# Substitutions in a minibinder against the C2 domain of human double C2-like domain-containing protein alpha

Target C2 domain: ERGRILLSLSYSSRRRGLLVGILRCAHLAAMDVNGYSDPYVKTYLRPDVDKKSKHKTCVKKKTLNPEFNEEFFYEIELSTLATKTLEVTVWDYDIGKSNDFIGGVSLGPGARGEARKHWSDCLQQPDAALERWH

Starting 80-residue minibinder: LRELIIEILERMQPAFADFPGILGEQLDIAFDNVIDVLEGNDPYANDEEDEELGSEEGYKKRLYYKMKNLMILMIKVLNQ

Structure prediction before any mutation:
């Protein structure tokens, strides 16, 4: 186990959707020869029927401890959300070669451990912002 | 011409991104990277910290690398 990511989940009953906060990562694996990475985070909400659930943070250059503080919104009813899986993946942007996968977490009904608990707590506590490391 | 290329890439992207496993995800990213460079939205567009890569001359290099990466991944899928 290498890096960790701090995520915030909140279901907004007023906006009728899930707010996903990508706050920061810690201790990411270095992906270049200089001992750094240029991380960014992607999120998907699966099943992605419309192919429109992809969100990406900006790239944070030369850091293993990026602070993104970005928030994404998925307009979705709570009952439908309960059947979805939020996939969060961290990638290294590289100019000269393909972007490398650094790590990820899936939150949803099929998740285990802290990921499952975070998902369940979010669904059971609408309008509460729940921040957890993963 | 740039706009047409972007439209073509955007139409192709879903089919490749749906390829199973990590290769599909890598293809989705590779398409995004080329499109971002073409639109001037890549992380190094007008980069002040690396002026060579952020310059107009650097644009061609950035596009070349991302196009090359996309082509390599597409060939992997098509040779399956």
């Amino acid at each position: 186990e290498r890096g960790r990511i701090l995520l915030s989940l909140s279901y907004s009953s007023r906006r009728r959707g899930l707010l996903v906060g990508i706050l920061r990562c810690a201790h990411l694996a270095a992906m270049d020869v200089n001992g750094y990475s240029d991380p960014y985070v992607k999120t998907y909400l699966r099943p992605d029927v419309d192919k429109k659930s992809k969100h990406k943070t900006c790239v944070k250059k030369k850091t293993l401890n990026p602070e993104f503080n970005e928030e994404f919104f998925y307009e979705i009813e709570l009952s439908t959300l309960a059947t979805k899986t939020l996939e969060v993946t961290v990638w290294d942007y590289d100019i000269g070669k393909s972007n490398d996968f650094i790590g990820g977490v899936s939150l949803g009904p099929g998740a285990r451990g802290e990921a499952r608990k975070h998902w369940s707590d979010c669904l059971q506590q609408p309008d509460a912002a729940l921040e957890r490391w993963h | 011409l740039r706009e047409l290329i972007i439209e073509i890439l955007e139409r192709m992207q879903p089919a490749f991104a749906d390829f199973p496993g990590i290769l599909g995800e890598q293809l989705d990213i590779a398409f995004d990277n080329v499109i971002d460079v073409l639109e001037g939205n890549d992380p190094y567009a007008n980069d002040e910290e690396d002026e060579e890569l952020g310059s107009e001359e650097g644009y061609k290099k950035r596009l070349y690398y991302k196009m090359k990466n996309l082509m390599i991944l597409m060939i992997k899928v098509l040779n399956q």

The site spanned a strand surface and its neighbouring loops. The target's strands presented K42 beside aromatic Y40, Y44 and W91, while its loops carried K51, K54, K56, K61 and the stretch from Y93 to N99. The starting binder set its acidic helix 2 against the strands and nearby lysines, and met target Y93 and I95 with the following loop and helix 3.

All structures and binding outcomes here were computed, and none was measured. Each mutant was built from and compared with the best design so far, called the reference.

## 1. E25T/N33S/Y44E/K66D

Scoring E25T/N33S/Y44E/K66D suggested much poorer binding to the target. The mutant could not be placed reliably, so its contacts were unknown. Originally, binder E25 had rested on target W91, binder N33 had hydrogen-bonded to target N99, and binder Y44 and K66 had both lain against target Y93 and I95. Any of these substitutions could have been responsible, and the starting design remained the reference.

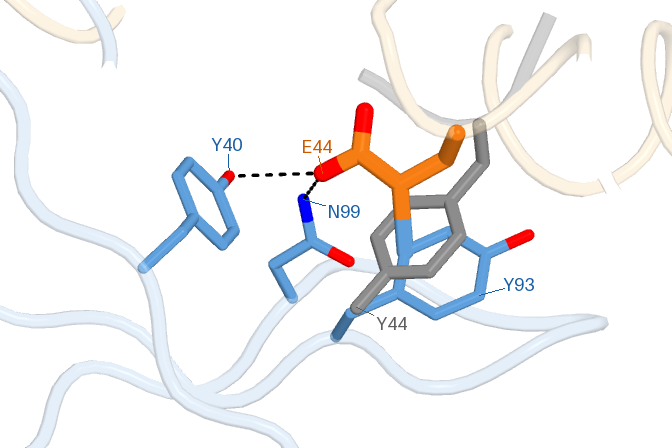
Y44E with target Y40, Y93 and N99, the old binder overlaid on the new pose (old side chain gray, new orange, target residues blue). In every panel, a dashed line is a polar contact in that particular model; a bond that most other predictions lack is treated as absent in the text.

## 2. N33D/A45D

Binding was evaluated for N33D/A45D, which was predicted to help. In helix 2, binder D33 kept the asparagine's hydrogen bond to target N99. In the loop, binder A45 had lacked a steady partner, whereas D45 touched target C58 and formed a salt bridge with target K60. Extra negative charge plausibly suited this lysine-rich surface, though neither substitution was isolated. Both were carried forward.

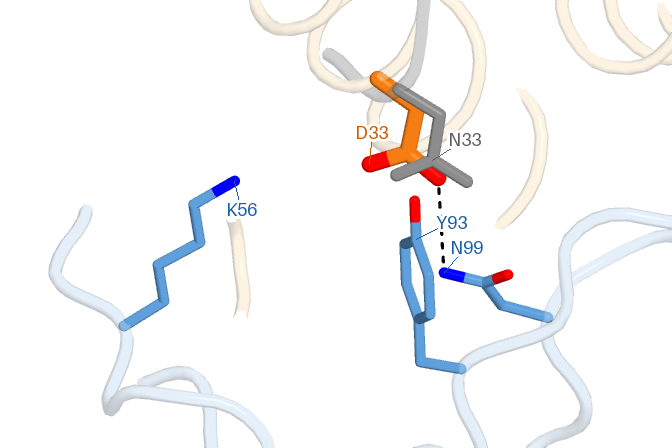
N33D with target K56, Y93 and N99.

## 3. D28Y/D36E

The D28Y/D36E change seemed to hurt predicted binding. Binder D28 had paired with target K54, but the tyrosine found no lasting contact. Further along helix 2, binder residue 36 switched its salt bridging from target K56 to K42 and K54. The pose shifted and lost contacts on target W91 and F101, suggesting that the original aspartates had helped hold the helix in register. The pair was dropped.

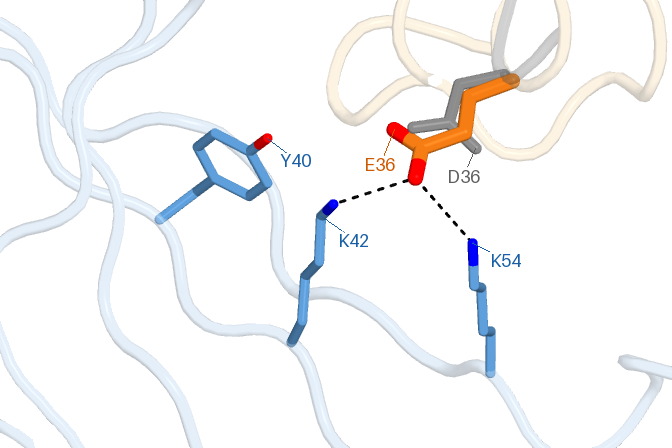
D36E with target Y40, K42 and K54, the old binder overlaid on the new pose.

## 4. N69V

With N69V, the binder was predicted to bind the target more avidly. Binder N69, in helix 3, had hydrogen-bonded to the backbone of target S98. Valine gave up that bond but sat against both target K97 and S98, so a compact nonpolar group may have fitted this loop better. Elsewhere, binder E25 gained a salt bridge with target K42. This mutant became the reference.

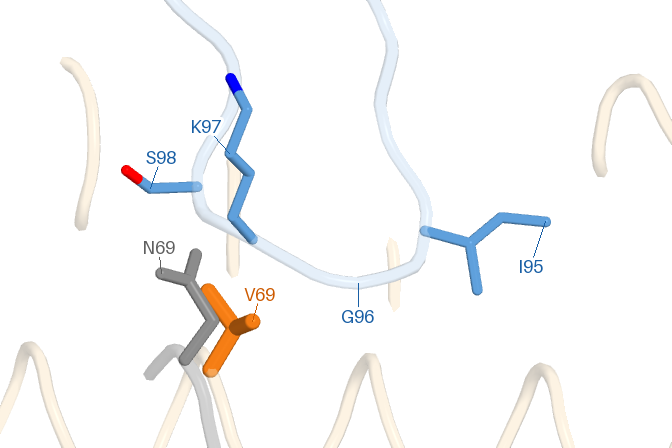
N69V with target I95, G96, K97 and S98.

## 5. E10K/R11K/P14K/K60Y

Scoring E10K/R11K/P14K/K60Y suggested essentially unchanged binding. Binder positions 10, 11 and 60 had no steady target partner before or after. In helix 1, binder K14 kept the proline's contact with target D50 and added a salt bridge. That gain may have been offset elsewhere, as binder D28 lost its pairing with target K42. The reference was retained.

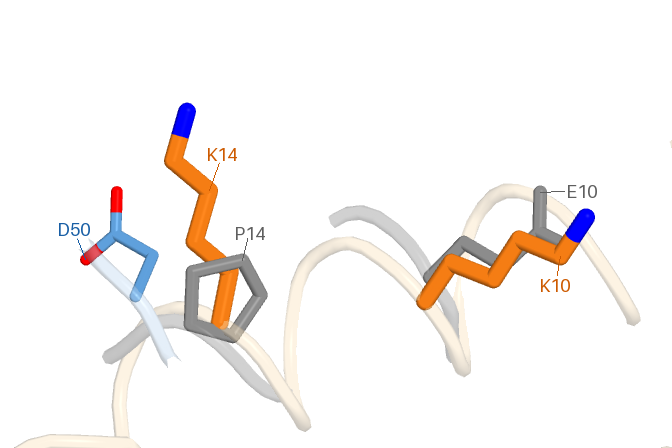
P14K and E10K with target D50.

## 6. Q13Y/P43D

Binding was evaluated for Q13Y/P43D, which hurt badly in the prediction. No dependable pose emerged. Binder Q13 had only grazed target K54, whereas binder P43 had nestled against target V59 and Y93, its backbone hydrogen-bonded to target K61. Losing this rigid, nonpolar loop residue seemed the likelier cause, although the substitutions were not separated. Neither was kept.

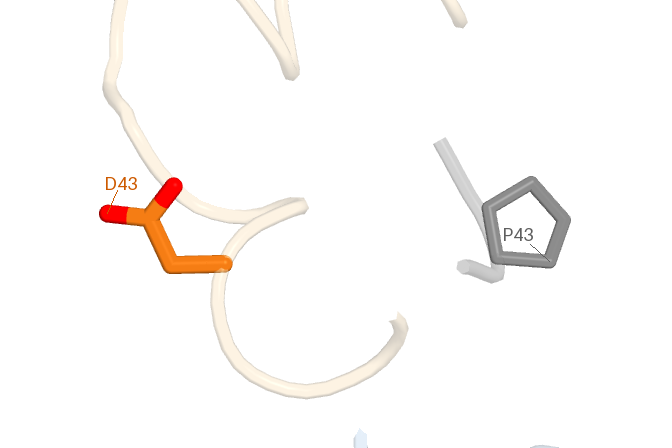
P43D, with the old binder overlaid on the new pose.

## 7. P14D/D42E/Y65L/V69I

The P14D/D42E/Y65L/V69I change seemed to weaken predicted binding greatly. Binder D14 lost the proline's contact with target D50, perhaps through repulsion between the acids, and binder E42 lost a marginal contact with target Y93. In helix 3, binder L65 still met target I95, and binder I69 added target G96 to its neighbours. Meanwhile, binder E25 lost its salt bridges to target K42 and K51 and approached the like-charged target E87. The mutant was discarded.

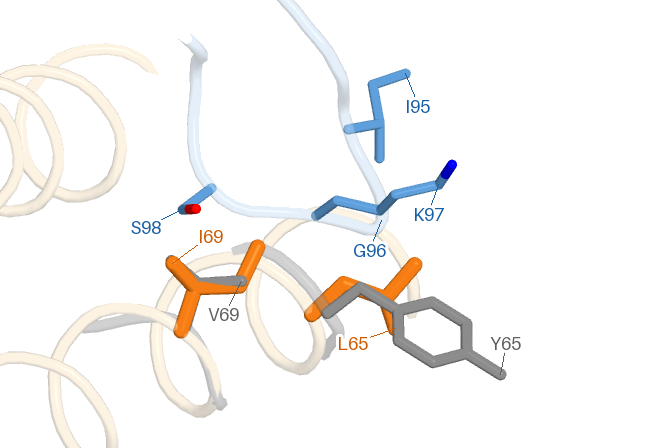
V69I and Y65L with target I95, G96, K97 and S98.

## 8. I29N/Y65L

With I29N/Y65L, the binder was expected to bind much as before. Binder I29, in helix 2, had lain against target K42, W91 and N99; the asparagine instead hydrogen-bonded to target Y40 and K42. Binder L65 preserved the tyrosine's contact with target I95 and also reached target G96. Polar bonds apparently made up for the lost packing, and the reference stayed unchanged.

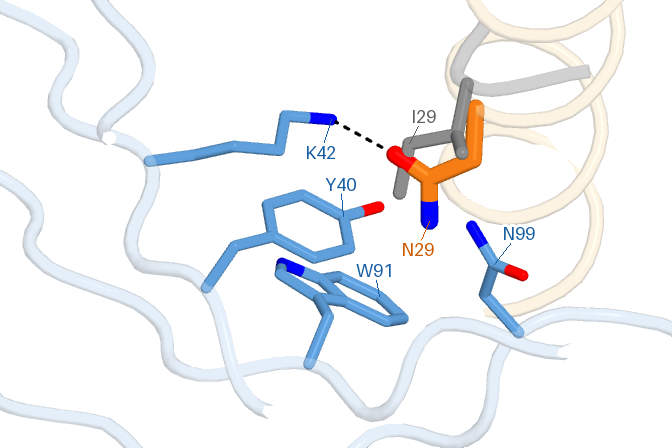
I29N with target Y40, K42, W91 and N99.

## 9. E25D/D32Q/D33Y/D42M

Scoring E25D/D32Q/D33Y/D42M suggested far poorer binding, with no trustworthy placement on the target. In the reference, binder E25 had bridged to target K42 and K51, binder D32 had paired with target K54, and binder D33 had hydrogen-bonded to target N99. Shortening one acid and removing three, including the peripheral binder D42, probably spoiled the charge match. None was carried forward.

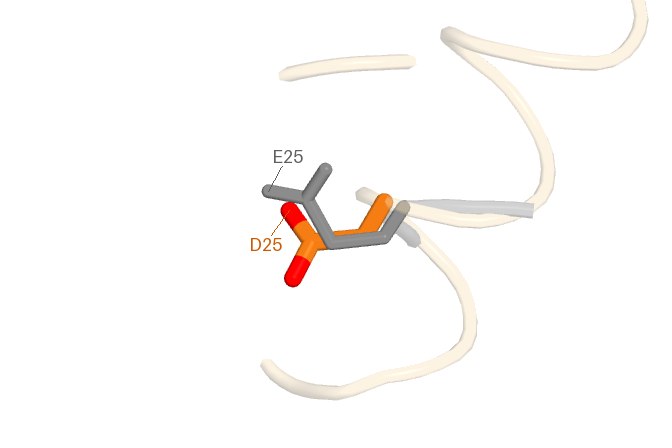
E25D, with the old binder overlaid on the new pose.

## 10. I22V/K66Q

Binding was evaluated for I22V/K66Q, which was computed to hurt severely. The new pose was too uncertain to read. Binder I22 had leaned on target F101, while binder K66 had lain along target Y93 and hydrogen-bonded to target N99 and the D94 backbone. The shorter replacements may have failed to reach these partners. The reference stood.

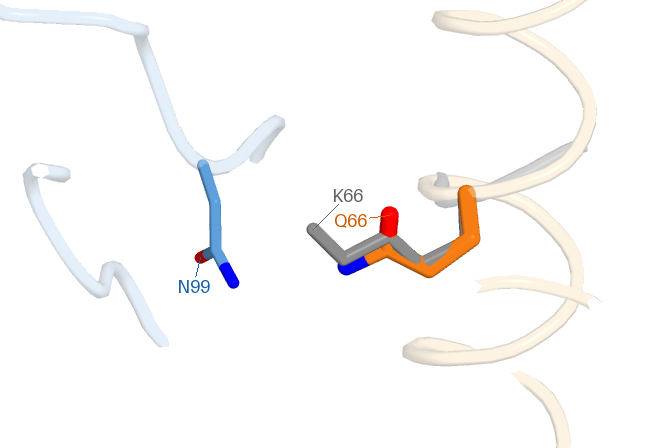
K66Q with target N99, the old binder overlaid on the new pose.

## 11. G24V/I29F

The G24V/I29F change seemed to do little to predicted binding. Binder G24 had just brushed target K51, and valine made no stable contact. Binder F29 kept the isoleucine's contact with target W91 and reached target F101, which binder I22 released as the pose shifted. This looked like an even trade of packing, and the pair was not adopted.

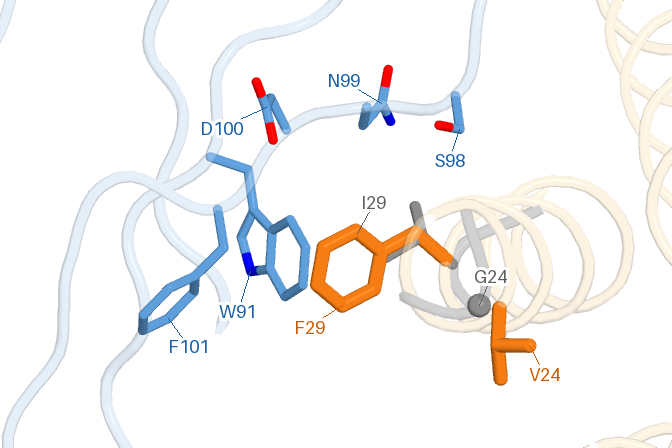
I29F and G24V with target W91, S98, N99, D100 and F101, the old binder overlaid on the new pose.

## 12. P14K/I29N/E49D/Y65L

With P14K/I29N/E49D/Y65L, the binder was predicted to hold the target more tightly. As before, binder K14 formed a salt bridge with target D50, binder N29 exchanged packing for hydrogen bonds to target Y40 and K42, and binder L65 stayed on target I95. In the loop, binder E49 had lacked a regular partner, but the shorter D49 paired with target K62.

The other three substitutions had each appeared in a neutral mutant, making E49D a plausible contributor, although the benefit could have depended on the combination. All four entered the reference.

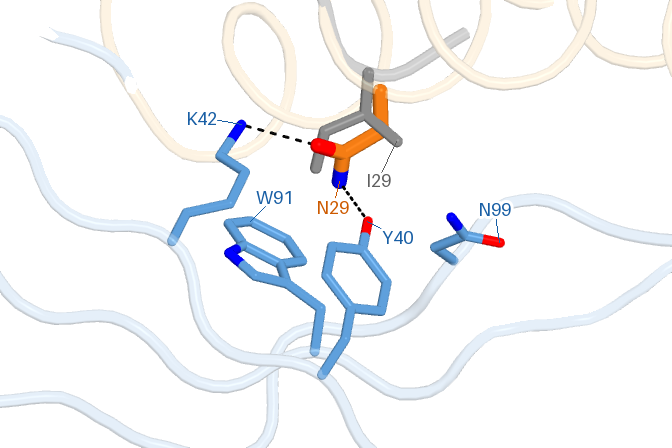
I29N with target Y40, K42, W91 and N99.

## 13. K14P/D42P/D45A/K60Y

Scoring K14P/D42P/D45A/K60Y suggested much weaker binding. Restoring binder P14 removed the salt bridge to target D50. In the loop, binder P42 lost a faint contact with target Y93 and binder A45 picked up target C58, while binder residue 60 stayed unengaged. Binder E25 also left target Y44 and neared target E87. The small local changes did not clearly explain so large a drop. The mutant was set aside.

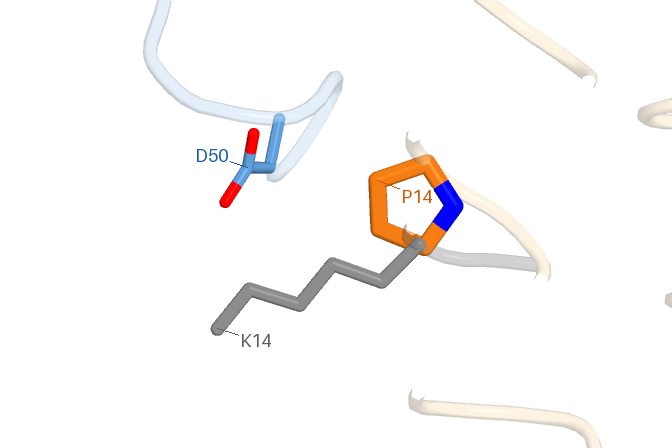
K14P with target D50.

## 14. Y44E

Binding was evaluated for Y44E, which on its own was predicted to do considerable harm. Binder Y44 had hydrogen-bonded to target D38 while resting on target K61 and I95. Glutamate still touched target I95 and even formed a salt bridge with target K61, but it placed a negative charge beside target D38. Binder P43 also lost its backbone bond to target K61. Repulsion and loss of the ring probably outweighed the new ion pair, so the tyrosine was kept.

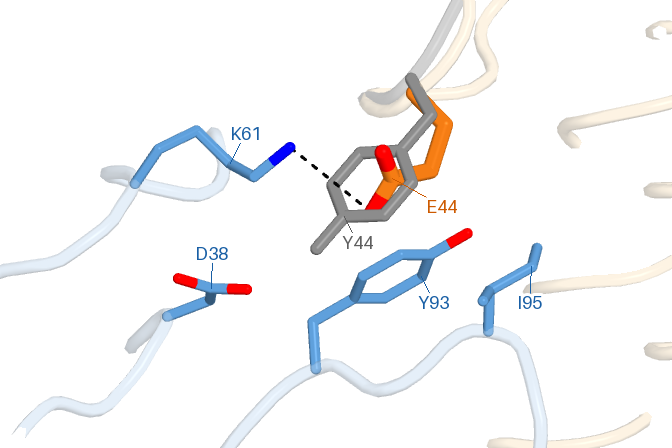
Y44E with target D38, K61, Y93 and I95.

## 15. P43F/K66V

The P43F/K66V change seemed to hurt modelled binding sharply. Binder F43 kept the proline's contacts with target V59 and Y93, added target Y40 and C58, and moved its backbone bond from target K61 to V59. Binder V66, however, only skimmed target I95 and lost the lysine's hydrogen bonds to target D94 and N99. The broader loop contact apparently could not compensate, or was itself unfavorable. Neither substitution was kept.

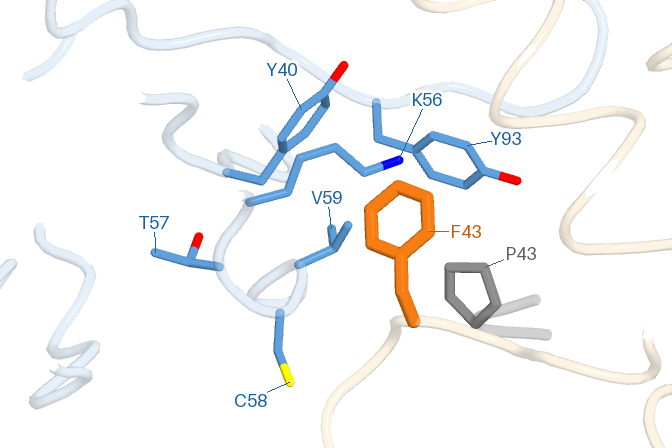
P43F with target Y40, K56, T57, C58, V59 and Y93, the old binder overlaid on the new pose.

## Final design

Mutant 12 was the best overall, with far better predicted binding than the start and a confidently modelled interface. It carried P14K/I29N/N33D/A45D/E49D/Y65L/N69V.

Final sequence: LRELIIEILERMQKAFADFPGILGEQLDNAFDDVIDVLEGNDPYDNDEDDEELGSEEGYKKRLYLKMKVLMILMIKVLNQ

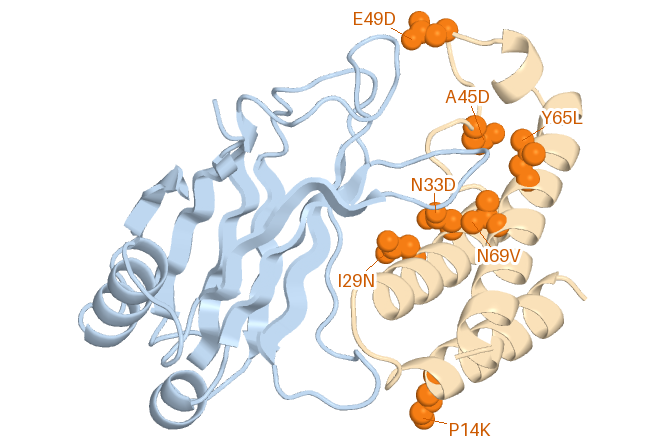
The whole final complex, with the target pale blue, the binder pale orange and side chains that differ from the start as orange spheres.

## What the predictions favored

The predictions favored acids facing the target's basic residues. Binder E25, D28, D32 and D36 in helix 2 together engaged target K42, R46, K51, K54 and K56, with binder D33 bonding to target N99. Binder D47 and D49 extended the pattern to target K61 and K62, and binder K14 complemented target D50.

Around target Y93 and I95, the preferred binder residues were proline at 43, a hydrogen-bonding tyrosine at 44 and a long, hydrogen-donating lysine at 66. Valine at binder position 69 suited target K97 and S98. Only positions 44 and 69 were tested alone. Binder position 29 appeared to accept either packing or hydrogen-bonding side chains, and 65 either tyrosine or leucine.

The predictions argued against stripping acids from helix 2, replacing binder P43 or K66, and putting an acid beside target D38 or, less certainly, at binder position 14 beside target D50. Even on this lysine-rich surface, negative charge was favored only where it suited its immediate neighbours.